Substitutions in a minibinder against a TlpA family protein

The target is a TlpA family protein disulfide reductase from a Saprospiraceae bacterium.

Target sequence: MIRSDKHIWAVLVLIFQACQHPKCYEVGDFFPPFINMEWIQSPPLKTEDLKNKVVLIRWWTDECVFCSNSADALNEWYNRYHDQGLEILGIYHPKPIDRQPTVEDVRSFARNKAFLFPIGLDMSWKNLAKVWLSCGEKPFTSVSFLLDKNGKIAYIHPGGEYHSAKAEGHEQCNLEYSRIDSIIKVMLNQPIIK

Starting binder sequence: DDDDDDDDDDDLLYLIVKIILQSFDHMSPSRKERMKKFLSQVQPDLSPDKAKIVEDLKKAIDNNDLEGYKRAKREINRFREKKKK

Predicted complex (target, then binder):
């Protein structure tokens, strides 16, 4: 037998299942409310607390090189723009999904990265699954969503690094930083929409 | 539009099964135990039908039951498809 029908069916089923997924959140969509999110470094946040702010939402984990290399950019933006109306939400997720760090472990991870902004605890990946991973194949879990003052997604960084420092071989990371920085500045200067 | 906790549970369970299937050949005994512990922590928040799927997943992990994972994925996907209507 050159090839069995069960091999053909197995391939077709996998391909077919990969094509049948819900639509992803896109630029122009309203970002959904968080589901059962616990917070550290902040009181519990609701959608109303984010209205009229530019919001950068970044998924991160403790053993992620991309997250470590991006920490300086997040801290720079927070320091520079927070008083002008930028909020940053660092959404922690354990990686792999079955790790079980404690809340105190996550506090330490955030401290080690010098994060002063609110940290959301997506310990089950429920939020990450909803907004990013359930709708198709993604290269990274470390997605960023940039929201305008109405809560609409203005930009999606699909994961990886961004940093302000120019380094040989990291030109794309610097371009990503510059693009996000420019969009933040434009949106901070937009009038509040009722 | 308006999502409830059941929709979000379907997405999470589908993702968990995908991760298990992608790792099937290289999930160590210690990772199997961590995955079962993780599933047990999620299970009390689920509806009875989905809690049953989680119990079947834990059994499939113990038995290296590839077909059990595939059945769970199909069941979860039926919940997701019913909500599209």
């Amino acid at each position: 037998m050159i090839r069995s029908d069960k091999h053909i069916w197995a391939v077709l089923v996998l391909i077919f299942q990969a094509c049948q997924h819900p639509k992803c959140y896109e630029v122009g969509d309203f970002f959904p409310p968080f589901i059962n999110m616990e917070w550290i470094q902040s009181p519990p946040l609701k959608t109303e607390d984010l209205k009229n702010k530019v919001v950068l939402i970044r998924w991160w984990t403790d053993e992620c090189v991309f997250c470590s290399n991006s920490a300086d950019a997040l801290n720079e933006w927070y320091n520079r723009y927070h008083d002008q109306g930028l909020e940053i939400l660092g959404i922690y997720h354990p990686k792999p999904i079955d790790r079980q760090p404690t809340v105190e472990d996550v506090r330490s991870f955030a401290r080690n990265k010098a994060f002063l902004f609110p940290i959301g605890l997506d310990m089950s990946w429920k939020n990450l699954a909803k907004v990013w991973l359930s709708c198709g194949e993604k290269p990274f879990t470390s997605v960023s969503f940039l929201l305008d003052k109405n809560g609409k997604i203005a930009y999606i960084h699909p994961g990886g690094e961004y940093h302000s420092a120019k380094a040989e071989g990291h030109e794309q990371c610097n371009l990503e930083y510059s693009r996000i920085d420019s969009i933040i500045k434009v949106m901070l200067n937009q009038p509040i929409i009722k | 539009d308006d999502d409830d906790d059941d929709d979000d549970d379907d997405d999470l369970l589908y993702l968990i099964v995908k991760i298990i299937l992608q790792s099937f050949d290289h999930m160590s005994p210690s990772r199997k135990e961590r995955m079962k512990k993780f599933l047990s922590q999620v299970q009390p928040d689920l509806s009875p039908d989905k809690a049953k799927i989680v119990e079947d997943l834990k059994k499939a992990i113990d038995n290296n039951d590839l077909e059990g994972y595939k059945r769970a994925k199909r069941e979860i996907n039926r919940f997701r498809e019913k909500k599209k209507k």

Every structure and binding outcome described here is a computed prediction, not a measurement.

1. Problem: What does M35G, in binder helix 2, do to the starting design? Solution: The mutant is predicted to bind far more weakly. M35 rests against target D98, whereas glycine has no side chain to offer and tends to destabilize helices. Either effect could explain why no reliable bound structure emerges.

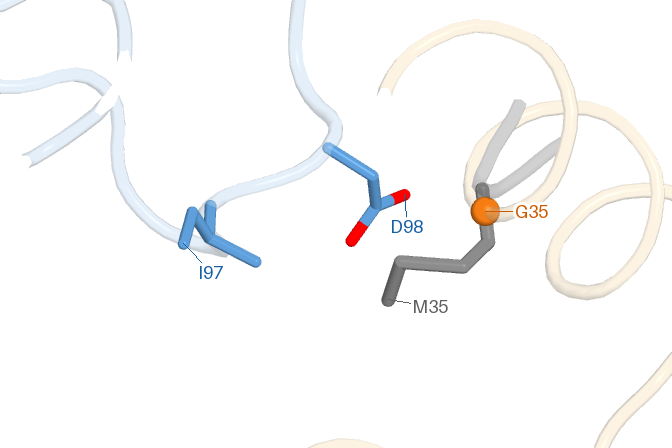
M35G overlaid on the earlier pose beside target I97 and D98, with the old side chain gray, the new residue orange and the target's residues blue. The close-ups each come from a single predicted structure, whose polar contacts are dashed; the text counts only contacts that most of the models share.

2. Problem: How does the binder fare with L15F in helix 1 and K37R in helix 2? Solution: Together they are computed to be unfavorable. L15 touches target W125, A129 and L133, while K37 hydrogen-bonds to target Q100. Phenylalanine may crowd that hydrophobic patch, but the mutant's placement is uncertain and neither substitution can be blamed alone.

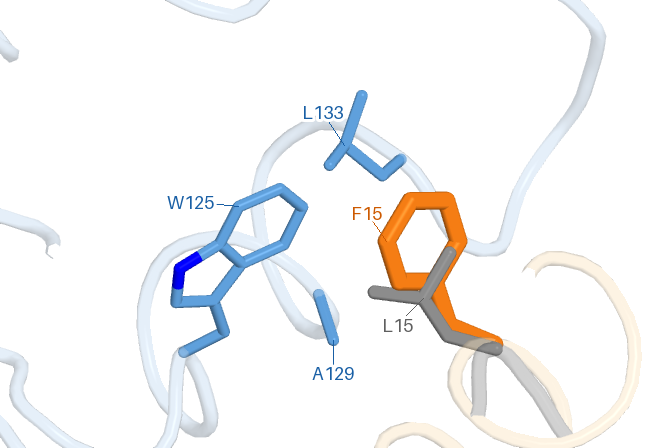
L15F overlaid on the earlier pose, with target W125, A129 and L133.

3. Problem: What happens with L15V alone? Solution: This mutant is predicted to bind far more tightly and becomes the incumbent. Valine keeps leucine's partners and adds target S134, while binder D11 gains target A129 and binder Y14 gains S134. The shorter side chain probably lets helix 1 settle closer.

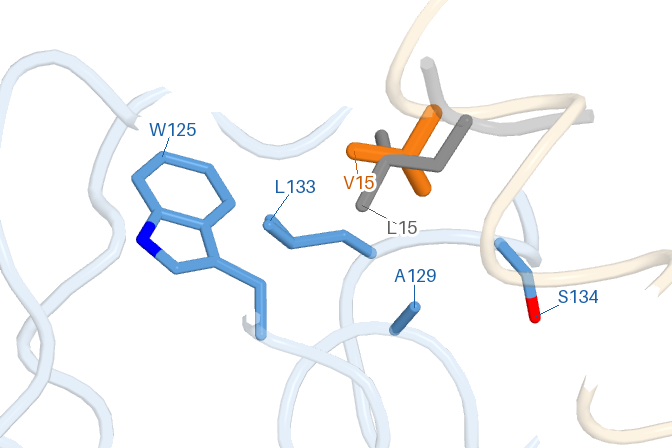
L15V with target W125, A129, L133 and S134.

4. Problem: How does M35R compare with the incumbent? Solution: It is computed to be strongly unfavorable. Methionine now lies against target I97 and D98, and arginine trades that packing for a salt bridge to D98. Binder R31, V15 and Y14 also lose packing contacts. An extra charge pair apparently cannot replace a close nonpolar fit.

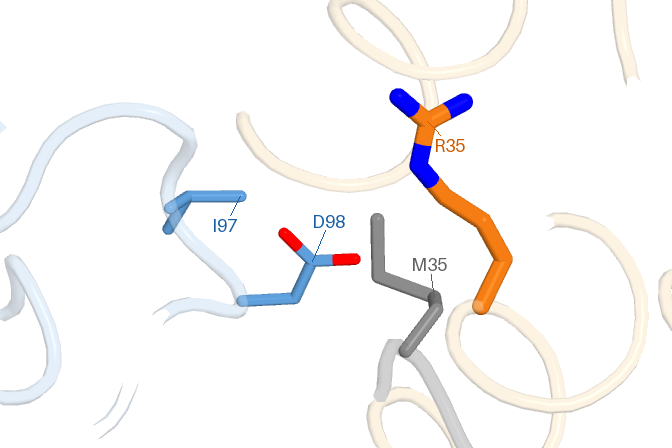
M35R with target I97 and D98.

5. Problem: What follows from L12I in helix 1 together with K37S? Solution: The pair is predicted to bind more weakly. Isoleucine keeps target W125 and K126 and adds A129. Serine still hydrogen-bonds to target Q100 but lacks lysine's packing against it, and binder V15 loses target S134. These losses may outweigh the gain, though the substitutions' effects cannot be separated.

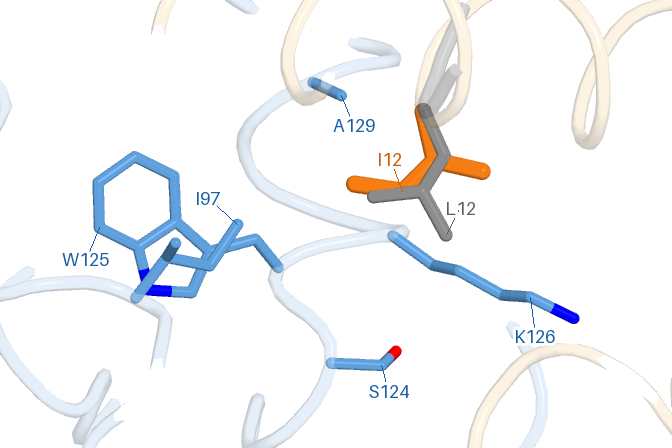
L12I with target I97, S124, W125, K126 and A129.

6. Problem: What is the effect of R80K in helix 4? Solution: Predicted binding is essentially unchanged, and the incumbent stays. Lysine preserves the hydrogen bond to the backbone of target S134 but gives up arginine's contact with target P22, which therefore seems dispensable.

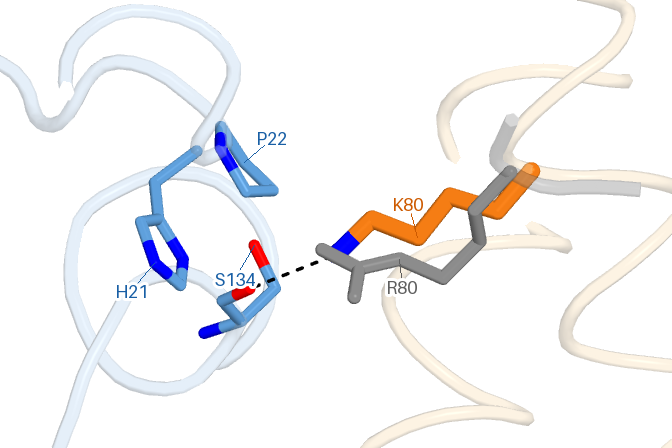
R80K with target H21, P22 and S134.

7. Problem: What do V15I and F38M, the latter in helix 2, do together? Solution: The mutant is predicted to bind much more weakly. Isoleucine loses target S134, as does binder Y14, recalling the arrangement with leucine. Methionine keeps target I97 and D98 but misses S124, which phenylalanine reaches, and binder K37 stops packing against target Q100. Extra bulk at 15 and the missing ring at 38 could both contribute.

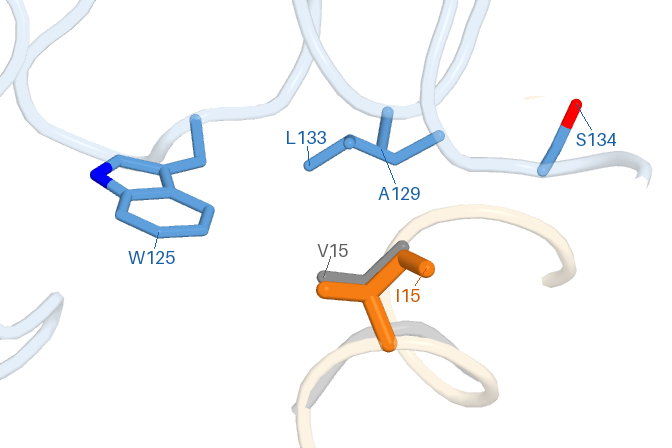
V15I with target W125, A129, L133 and S134.

8. Problem: Where does R31N in helix 2 leave the binder? Solution: The substitution is computed to be unfavorable. Arginine lies along target D98 and forms a salt bridge with it, while the short, neutral asparagine only grazes it. Binder M35 loses D98 too, suggesting that R31 helps hold this helix against the target loop.

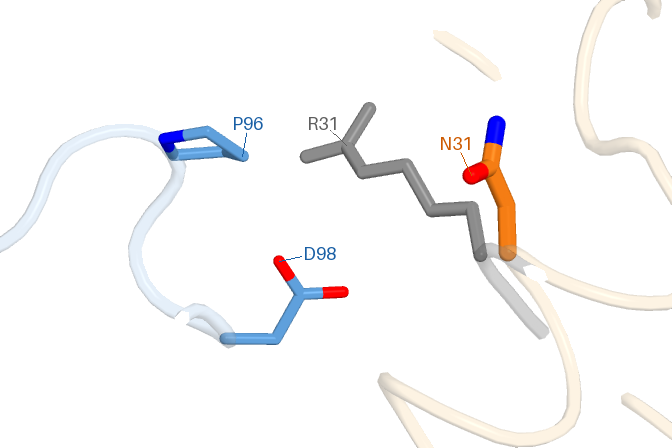
R31N with target P96 and D98.

9. Problem: How does I19F in helix 1 turn out? Solution: The mutant is predicted to bind more weakly. Isoleucine touches target I97 and W125, whereas phenylalanine keeps W125 but exchanges I97 for L133. Both side chains are hydrophobic, so shape and the link to I97 probably make the difference.

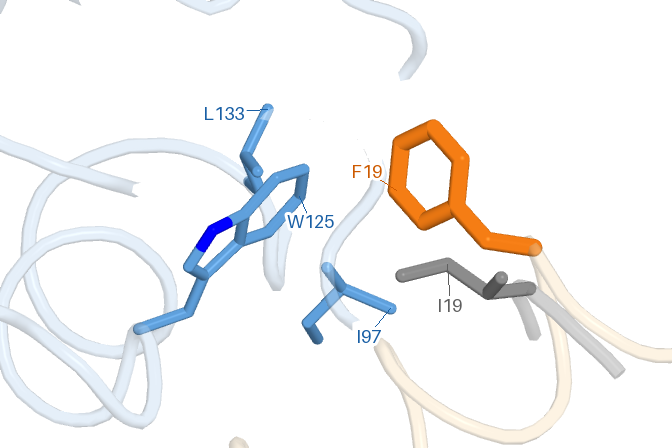
I19F with target I97, W125 and L133.

10. Problem: What comes of combining M35I and K37E? Solution: The combination is computed to be highly unfavorable. The binder's new isoleucine touches target D98 but not I97, and glutamate loses lysine's hold on target Q100. Binder F38 also loses D98, and the salt bridge from binder K18 to target E137 disappears. Shorter reach at 35 and negative charge near D98 are both plausible causes.

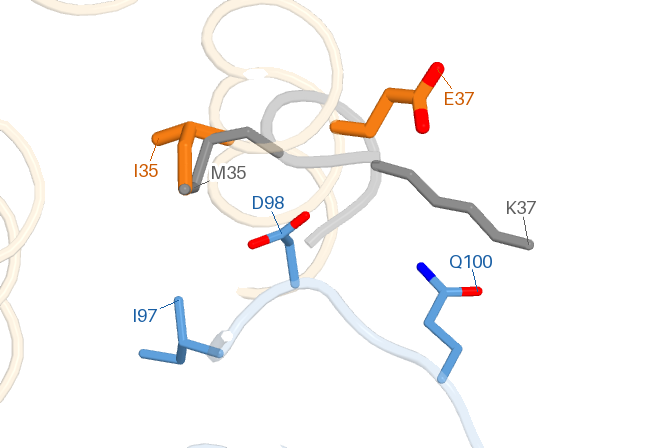
M35I and K37E with target I97, D98 and Q100.

11. Problem: What does V42S in helix 2 change? Solution: This mutant is predicted to bind more weakly. Valine only brushes target S124 and serine has no lasting contact, which explains little. The effect may be indirect, since helix 1 contacts rearrange. Binder V15 loses target W125, D11 cedes target A129 to L12, and K18 swaps its salt bridge for hydrogen bonds to the target backbone.

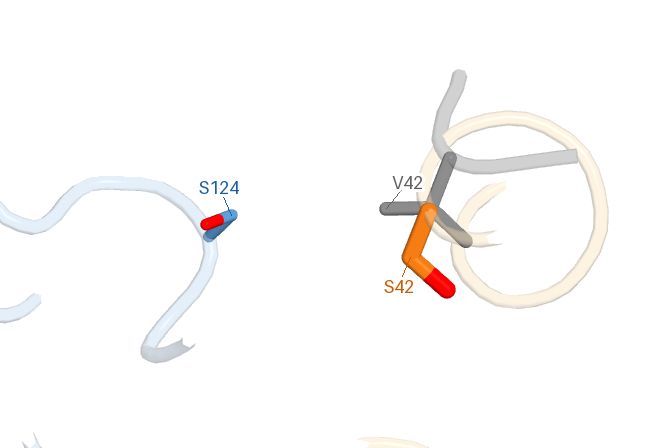
V42S with target S124.

12. Problem: What results from D9Y in helix 1 with F38W? Solution: The pair is predicted to bind far more weakly. Tyrosine replaces a salt bridge to target K126 with a hydrogen bond and packing, while tryptophan keeps target I97 and S124 but loses D98. Helix 1 gains packing elsewhere, yet salt bridges from binder D8 to target K130 and binder K18 to target E137 break. Lost charge pairing may dominate, though either substitution could be responsible.

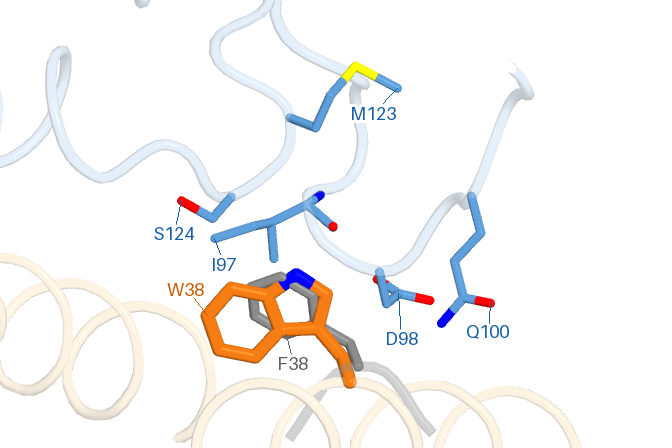
F38W with target I97, D98, Q100, M123 and S124.

13. Problem: How do F38Y and K84A, the latter in helix 4, perform? Solution: They are computed to be favorable, and the mutant becomes the incumbent. Tyrosine retains phenylalanine's packing against target I97, D98 and S124 and adds a hydrogen bond to the S124 backbone, presumably through its hydroxyl. Alanine touches target Q20, where lysine has no stable partner. Either or both may supply the gain.

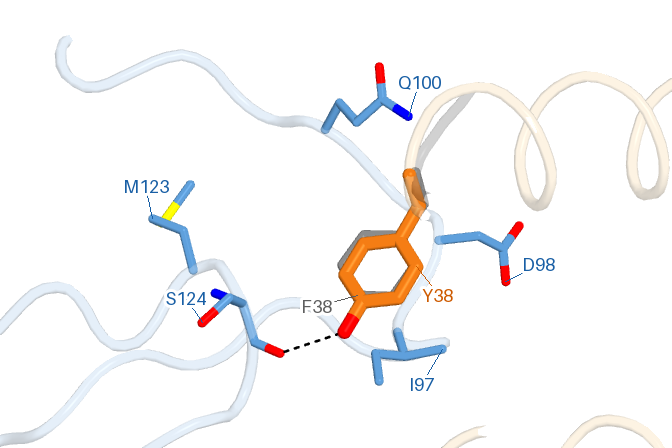
F38Y with target I97, D98, Q100, M123 and S124.

14. Problem: What about K18R in helix 1? Solution: It is computed to be roughly neutral, so the incumbent remains. Arginine keeps the salt bridge to target E137, packs against it and adds hydrogen bonds to the backbone of target L133 and G136. Binder V15 loses target W125, perhaps offsetting these gains.

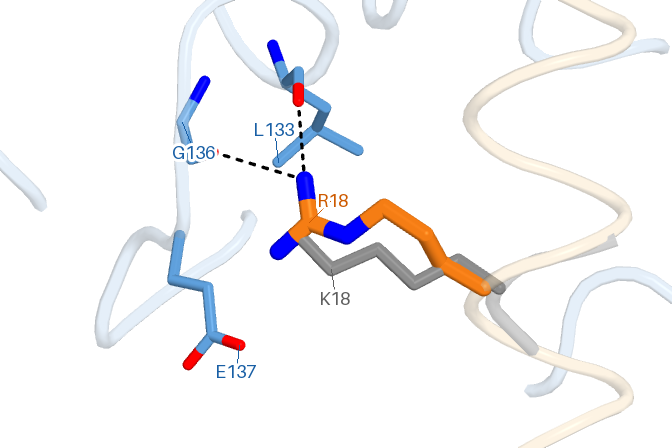
K18R with target L133, G136 and E137.

15. Problem: What is the outcome of D5E in helix 1 with Y38V? Solution: The mutant is predicted to bind more weakly. D5 hardly reaches target K126, and glutamate makes no persistent contact. Valine keeps only target D98, losing I97, S124 and the backbone hydrogen bond, while binder K37 stops packing against target Q100. Removing the ring is the likelier cause, though it is not tested alone.

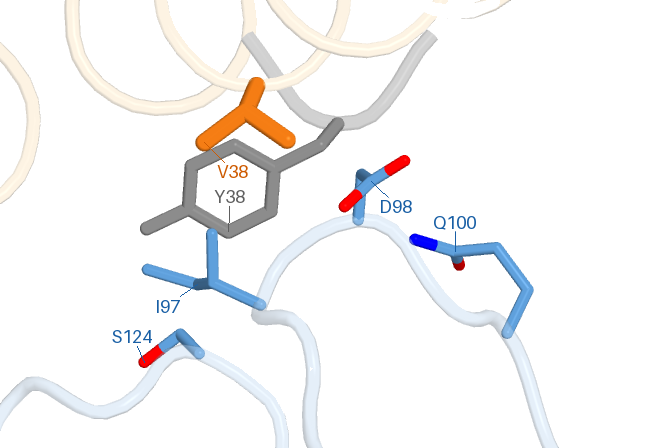
Y38V with target I97, D98, Q100 and S124.

The best design overall is mutant 13, which carries L15V, F38Y and K84A and is predicted to bind far more tightly than the starting design.

Final binder sequence: DDDDDDDDDDDLLYVIVKIILQSFDHMSPSRKERMKKYLSQVQPDLSPDKAKIVEDLKKAIDNNDLEGYKRAKREINRFREKKAK

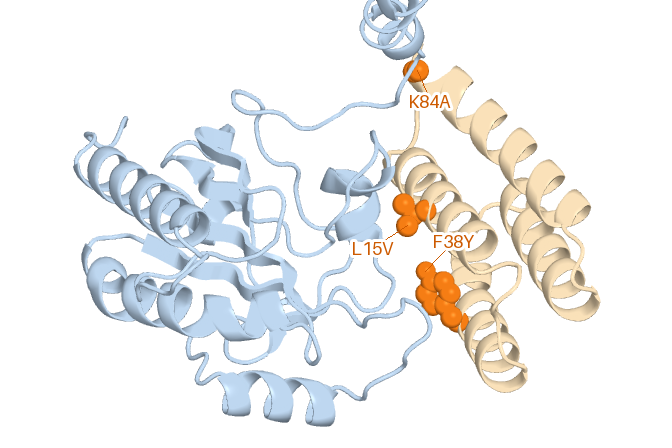
The final complex, with the target pale blue, the binder pale orange and side chains that differ from the start as orange spheres.

On binder helix 1, the predictions favor a compact valine at 15 against target W125, A129, L133 and S134, and isoleucine at 19 linking target I97 and W125. Around them, the favored design pairs binder D8 and D9 with target K130 and K126, and lysine or arginine at 18 with target E137.

On helix 2, they favor methionine at 35 against target I97 and D98, arginine at 31 pairing with D98, and valine over serine at 42. With less certainty, because these positions change only in pairs, they favor K37 beside target Q100, Y38 reaching the target S124 backbone, and A84 in helix 4. Either lysine or arginine serves at 80.

The predictions disfavor extra bulk at 15 or 19, replacing M35, and trading away salt bridges. Added contacts alone do not ensure tighter predicted binding, especially when existing ones are displaced.